A glycine just past a helix, three residues from the end of the chain, left a patch of bare backbone in the site studied on UPF0235 protein HS1_000562 from Thermodesulfobacteriota. The binder was a nanobody (VHH). Every structure and binding effect described here was computed rather than measured.

Target sequence: MPLQEAKKGVVIKVKVQPKAQQDEILGIKGGRLRLRVKAPPQNGKANQACISLLAKIMGITKKEIKLISGAKAREKMFFIQNMKLDDLKEKLGIP

Starting nanobody: QVQLQESGGGLVQAGGSLRLSCAASGNEALLNVMGWYRQAPGKEREFVAAITVVRITKYADSVKGRFTISRDNAKNTVYLQMNSLKPEDTAVYYCASKKDSYWGQGTQVTVSS

This is the structural model for those sequences.
């Protein structure tokens, strides 16, 4: 389960593949939301691409999404501000 | 706003296969759950299959094991692979998003014996 309820928001655990052909949500594997992004891993570009992709799919602003771990790793955690767990499950299509 | 365009319907003999496609455009936040419904003449529209943006699937009992739903999130396109088709599968097939808030125009599938 990639989603974890937290105070005043939800934590999303992801694993990202940088330098891909497309920005895309792939699904859930190993308790993480799998993403791929065109952006390279350097200089935070992949991190920004992940934030943009998540914001687009959830219909929220990028300012509501904060990277909280894994800035230089493929396994990352993002915090979604002012979000309820059940609402985020619905936005991502998780039962 | 979302626009949905089905394709891939046609005439096929019983036991045959067809692959339906549904190309979606518009607000991607409304595409997190996509699905297929069908309506035969004189019958109510019925659920066939659904898939979430994280590729979790659900099927009607009548199609389990024969139909497979899939999606390409980069193209915002959903597919329905229909195998082992029966005359009872004859219907207009509709793509839908956000449960059943948005609908395509439908594509005819006809299965002859």
């Amino acid at each position: 389960m990639p989603l974890q309820e937290a105070k005043k928001g939800v934590v999303i655990k992801v694993k990202v593949q940088p330098k891909a052909q497309q920005d895309e949500i792939l699904g859930i594997k190993g308790g993480r939301l799998r993403l791929r992004v065109k952006a390279p891993p350097q200089n935070g570009k992949a991190n920004q691409a992940c934030i943009s992709l998540l914001a687009k799919i959830m219909g929220i602003t990028k300012k509501e999404i904060k990277l909280i771990s894994g800035a230089k790793a493929r396994e990352k955690m993002f915090f979604i501000q002012n979000m309820k767990l059940d609402d985020l499950k619905e936005k991502l299509g998780i039962p | 706003q979302v626009q949905l365009q089905e394709s891939g319907g046609g005439l096929v003999q019983a036991g045959g296969s067809l692959r339906l496609s549904c190309a979606a455009s518009g607000n991607e936040a409304l595409l997190n759950v996509m699905g297929w419904y069908r309506q035969a003449p004189g019958k109510e529209r019925e659920f066939v299959a659904a898939i979430t943006v994280v590729r979790i699937t659900k099927y009607a009992d009548s199609v389990k094991g024969r139909f497979t739903i899939s999606r390409d999130n980069a193209k915002n396109t959903v597919y329905l692979q229909m195998n082992s088709l029966k005359p009872e599968d004859t219907a207009v097939y509709y793509c839908a998003s956000k449960k059943d808030s948005y609908w395509g125009q439908g594509t005819q599938v006809t299965v002859s014996s």

Numbering ran sequentially along each chain, not by an antibody scheme. In the starting model, binder T52 in CDR2 lay against that glycine, target G93, while V53, V54, R55 and I56 met nearby hydrophobic target residues. In CDR1, E28 formed a salt bridge with target K56, and N32 hydrogen-bonded to the backbone of target K91. Framework N73 bonded to the target strand at E24 and I25. Each candidate was made from, and compared with, the best design so far, called the working design.

## Candidate 1: T52N

The CDR2 edit T52N decreased predicted affinity. Asparagine kept threonine's packing and backbone hydrogen bond at target G93, but the surroundings shifted. Binder V53 lost target I57 and binder I56 lost target P95, while binder N32 and V54 gained target L92 and I94, respectively. This exchange offered no clear cause, and the starting design was retained.

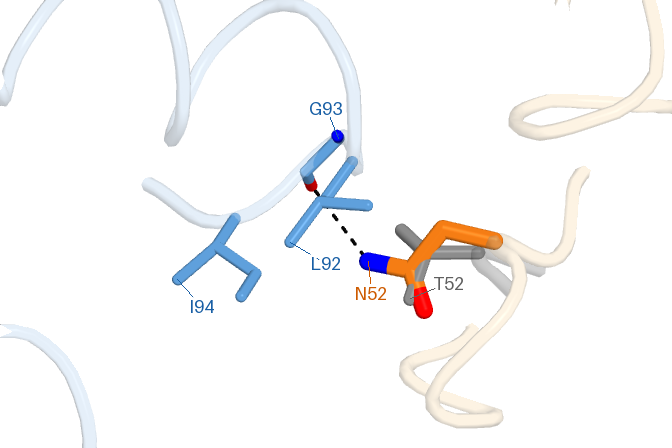
T52N beside target L92, G93 and I94, with the old side chain in gray, the new one in orange and target residues in blue. These views use one predicted model apiece and draw its polar contacts as dashes; only those that persist from model to model count as bonds in the text.

## Candidate 2: V54M and R55W

With V54M and R55W, the nanobody was far less likely to bind, by the model. Valine had rested on target I28, and arginine had supplied a salt bridge to target E24 and hydrogen bonds to the backbone of I25 and L26. The variant could not be placed reliably and was dropped. Two bulky neighbours may have crowded the strand, although neither edit was tested alone.

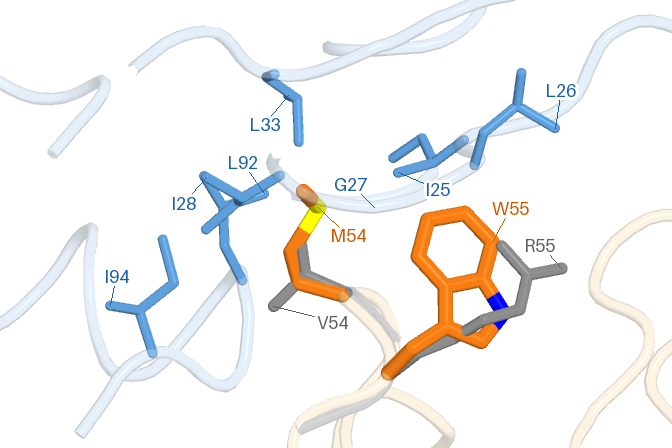
V54M and R55W laid onto the earlier design's pose, near target I25, L26, G27 and I28.

## Candidate 3: A29W, T52S and K98G

Predicted affinity increased with A29W, T52S and K98G. In CDR1, alanine had only grazed target residues 56 to 59, whereas tryptophan lay against G59, where the absence of a side chain can let a flat ring approach the backbone. Serine stayed on target G93 without threonine's hydrogen bond. CDR3 position 98 had no lasting contact in either form, but neighbouring K99 gained a salt bridge to target E90, and binder V54 reached target I94. The individual contributions could not be separated, and all three edits entered the working design.

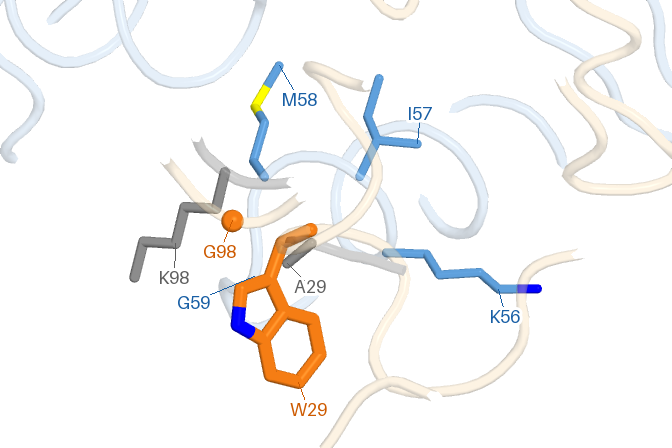
A29W and K98G, shown with target K56, I57, M58 and G59.

## Candidate 4: S52F and K99H

Combining S52F with K99H caused a large decrease in predicted affinity. Phenylalanine touched target L92 as well as G93, but binder V54 and I56 lost their contacts with the target's terminal I94 and P95 segment. Histidine, shorter than lysine and mostly neutral, gave up the salt bridge to target E90. Either loss could have mattered, and neither edit was kept.

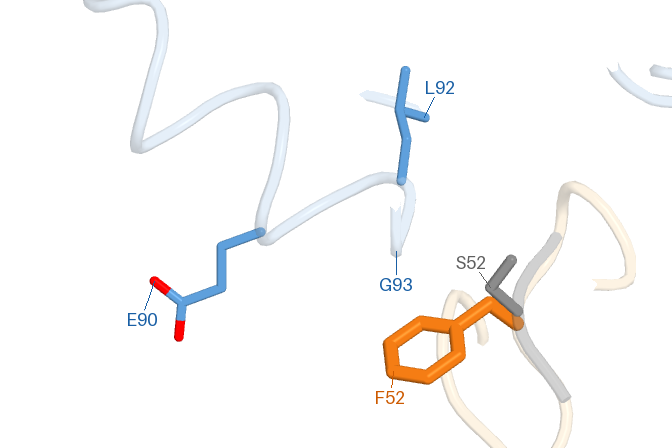
S52F with target E90, L92 and G93.

## Candidate 5: E28D, N32Y and S52A

The model rated the candidate carrying E28D, N32Y and S52A much less likely to bind. In the working design, binder E28 lay against target K56, N32 bonded to the backbone of target I57 and K91, and S52 covered target G93. No dependable arrangement emerged for the variant, so its contacts could not explain the decline. All three edits were discarded.

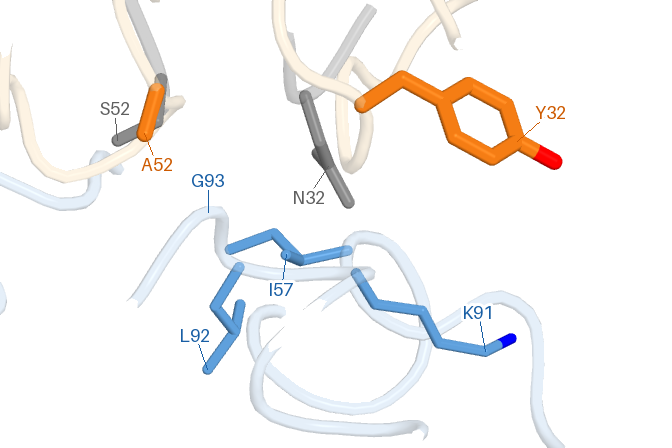
N32Y and S52A with target I57, K91, L92 and G93.

## Candidate 6: E28Q and V53I

Together, E28Q and V53I increased predicted affinity. Neutral glutamine kept the contact with target K56 and added I57, while isoleucine placed one more carbon against target I25 and L92, the same pair that valine had met. Binder V54 gained target G27, although R55 and N32 each gave up some contact. Fuller hydrophobic packing was a plausible explanation, but neither edit could be credited separately. Both were carried forward.

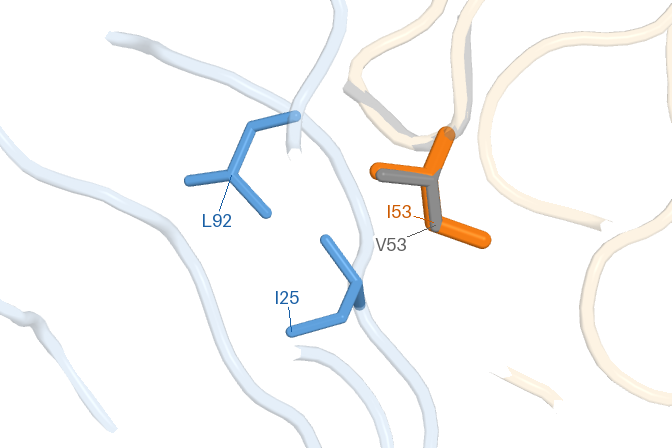
V53I beside target I25 and L92.

## Candidate 7: N32E

Predicted affinity decreased sharply with N32E. Asparagine had linked the backbones of target I57 and K91, on separate helices, and the model found no trustworthy placement for the glutamate variant. An amide can donate hydrogen bonds to backbone carbonyls, whereas a carboxylate cannot, which probably made glutamate a poor match. The working design kept N32.

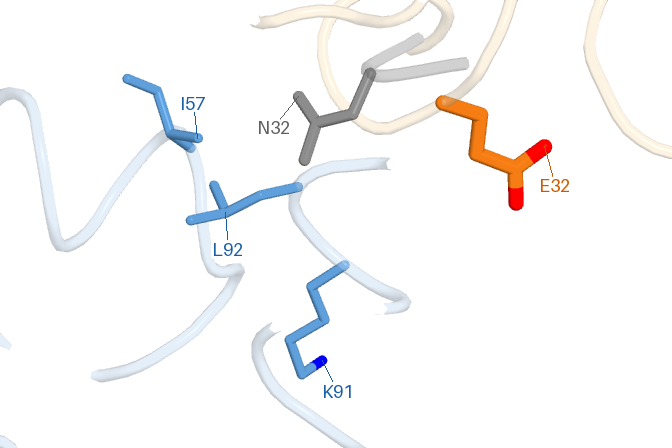
N32E with target I57, K91 and L92.

## Candidate 8: V33A, R55K and I56L

The edits V33A, R55K and I56L left the nanobody less likely to bind, by the model. Lysine lay on target L26 but reproduced neither arginine's salt bridge to E24 nor its backbone hydrogen bond. Leucine held target P95 and lost I94, and alanine lost valine's faint contact with target E90 and G93. Binder V54 also left target G27. The decline could not be assigned to one of these losses, and the edits were set aside.

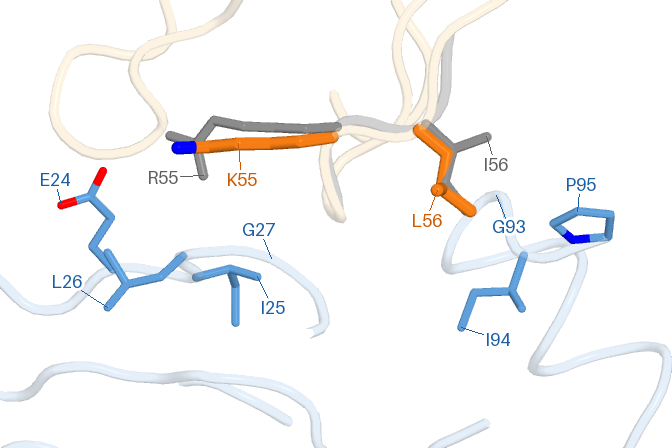
R55K and I56L with target E24, L26, I94 and P95.

## Candidate 9: I56S

Predicted affinity was essentially unchanged by I56S. The small polar serine still touched target P95 but no longer reached I94. Binder S52 gained a hydrogen bond to the backbone of target G93, while V54 lost target G27. These changes may have offset one another, or the isoleucine may have contributed little. The working design retained I56.

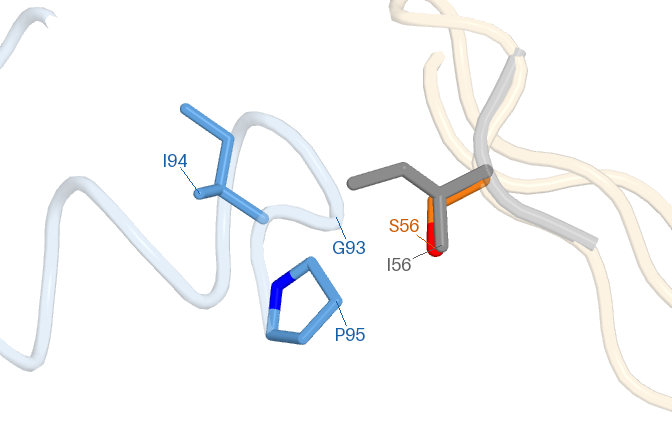
I56S beside target G93, I94 and P95.

## Candidate 10: W29L and N32Y

A large decrease in predicted affinity followed W29L and N32Y. Leucine did not maintain tryptophan's contact with target G59. Tyrosine pressed against target I57 and K91 but kept a backbone hydrogen bond only to I57, and binder Q28 lost both target K56 and I57. CDR1 thus appeared to sit less well, despite some new CDR2 contacts, and the pair was rejected.

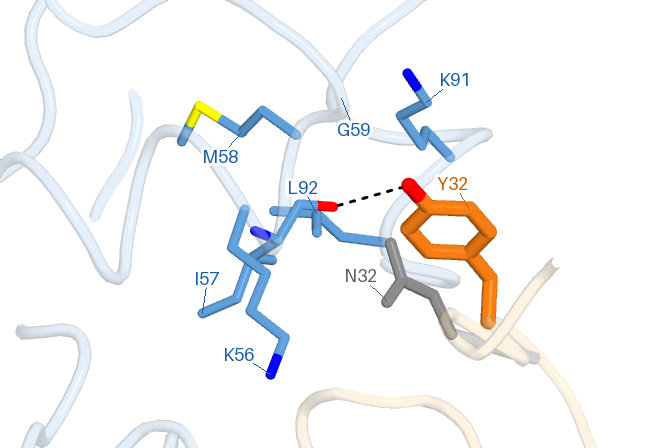
N32Y with target K56 through G59, K91 and L92.

## Candidate 11: R55Y

The single edit R55Y made the nanobody more likely to bind, by the model. Arginine's salt bridge to target E24 and hydrogen bond to the L26 backbone gave way to tyrosine packing against L26, and framework A74 lost target Q22. Covering an exposed leucine with a ring was probably worth more than polar contacts that had to compete with water. Y55 joined the working design.

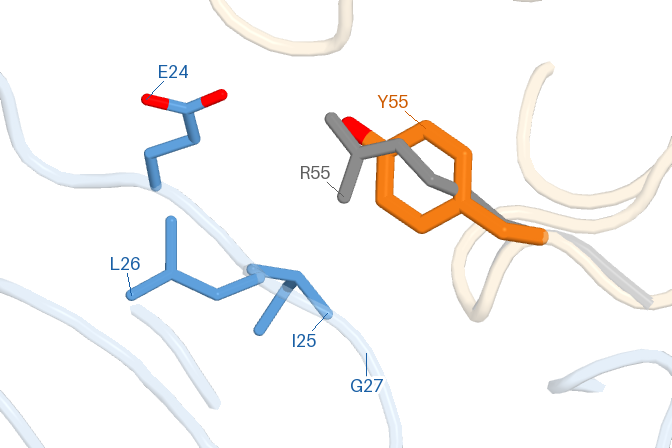
R55Y beside target E24, I25, L26 and G27.

## Candidate 12: Q28I

With Q28I in CDR1, predicted affinity decreased. Glutamine had touched target K56 and I57, whereas isoleucine met only K56. The shorter, branched side chain may have lacked the reach to lie along this helix, so added hydrophobicity brought no benefit. Q28 was retained.

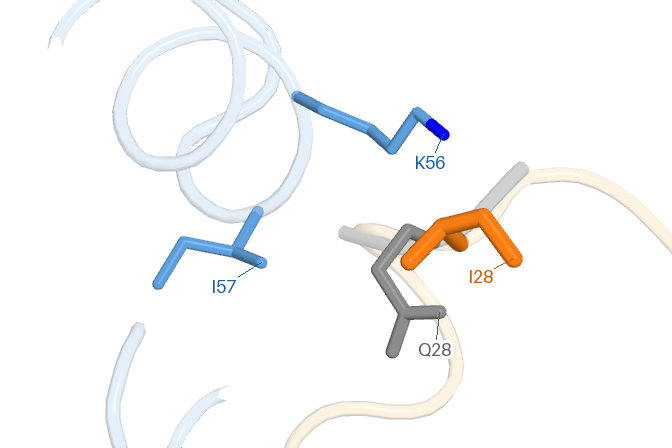
Q28I next to target K56 and I57.

## Candidate 13: W29A and Y55R

Restoring two starting residues through W29A and Y55R decreased predicted affinity. Alanine only brushed the surface at target M58 and G59 that tryptophan had covered. Arginine recovered its salt bridge to target E24 and its bond to the L26 backbone, and still lay against L26. The result agreed with the earlier preference for tyrosine but did not isolate the value of tryptophan. Neither reversion was adopted.

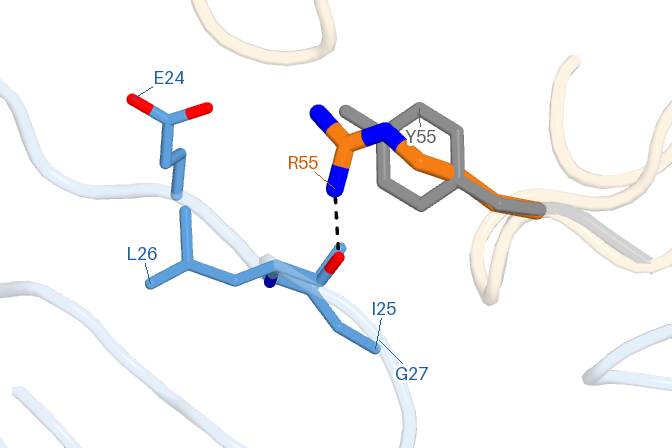
Y55R with target E24, I25, L26 and G27.

## Candidate 14: S52Y

By the model, S52Y made binding far less likely. Both side chains lay against target G93 and no other contact changed, so the contacts did not account for the drop. Because phenylalanine here had also been part of a steep decline, limited room beside the target backbone was a reasonable inference. S52 stayed in the working design.

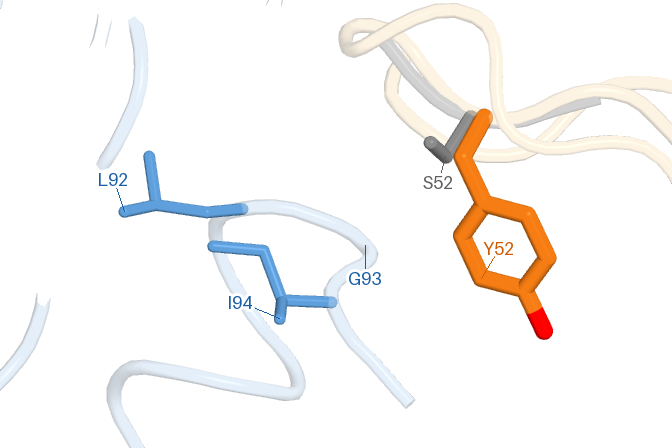
S52Y beside target L92, G93 and I94.

## Candidate 15: N32S

The edit N32S greatly decreased predicted affinity. Serine preserved the hydrogen bond to the backbone of target K91 but lost the one to I57, presumably because its short hydroxyl side chain could not span both. No replacement tried at this position had reproduced asparagine's bridge, and N32 was again kept.

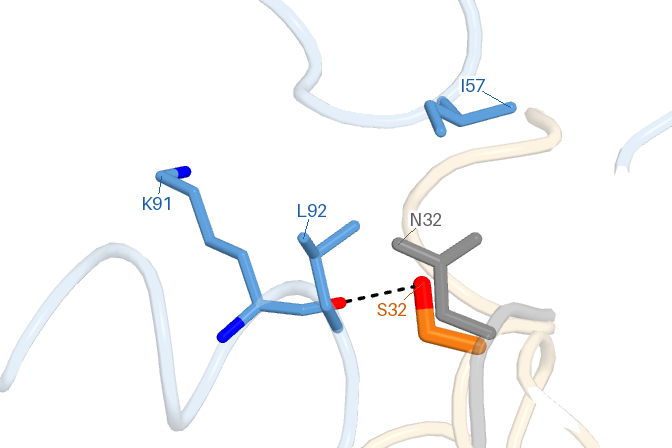
N32S near target I57, K91 and L92.

## Candidate 16: V54A

The candidate with V54A was less likely to bind, by the model. Alanine still touched target I28 but lost G27, and a new hydrogen bond from binder S52 to the backbone of target G93 did not compensate. Valine's two methyl groups probably filled space against the strand, and the edit was not kept.

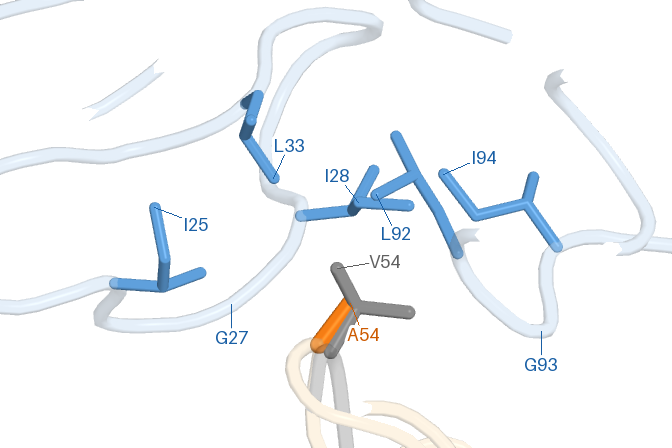
V54A among target I25, G27, I28, L33, L92 and I94.

## The final design

The best design overall was candidate 11, which carried E28Q, A29W, T52S, V53I, R55Y and K98G. Its predicted affinity was far higher than that of the starting nanobody, and its interface was modelled with confidence.

Final nanobody: QVQLQESGGGLVQAGGSLRLSCAASGNQWLLNVMGWYRQAPGKEREFVAAISIVYITKYADSVKGRFTISRDNAKNTVYLQMNSLKPEDTAVYYCASGKDSYWGQGTQVTVSS

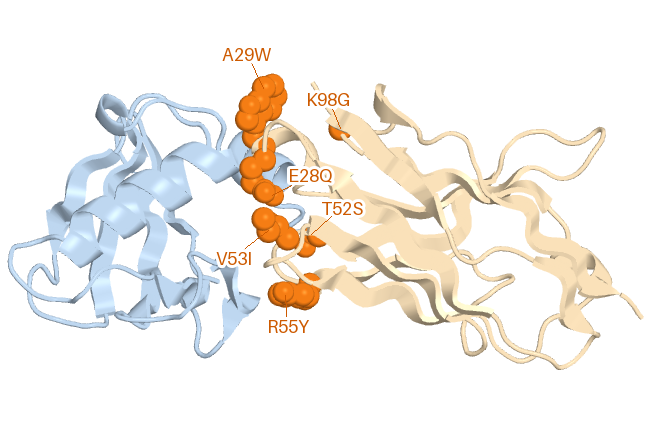
The whole final complex, with the target in pale blue, the binder in pale orange and side chains that differ from the start as orange spheres.

## What the predictions favored

In CDR1, the clearest preference was for asparagine at position 32, bridging the backbones of target I57 and K91. Every candidate that replaced it fared much worse. Nearby, the predictions favored glutamine over isoleucine at binder position 28, along target K56 and I57, and the better designs had tryptophan at 29 over target M58 and G59, although its effect was never isolated.

In CDR2, they favored a small residue such as serine at 52 facing target G93, followed by side chains suited to hydrophobic packing: isoleucine at 53 on target I25 and L92, valine at 54 on target G27 and I28, and tyrosine at 55 on target L26. Binder position 56 tolerated serine. A salt bridge from binder K99 to target E90 and a hydrogen bond from framework N73 to the target I25 backbone completed the interface, but neither was tested alone.

The changes to avoid, by the model, were an acidic, shorter or aromatic residue at binder position 32, a ring at 52 and trimming of 54 to alanine. At 55, keeping arginine for its salt bridge to target E24 was less favorable than covering L26 with tyrosine.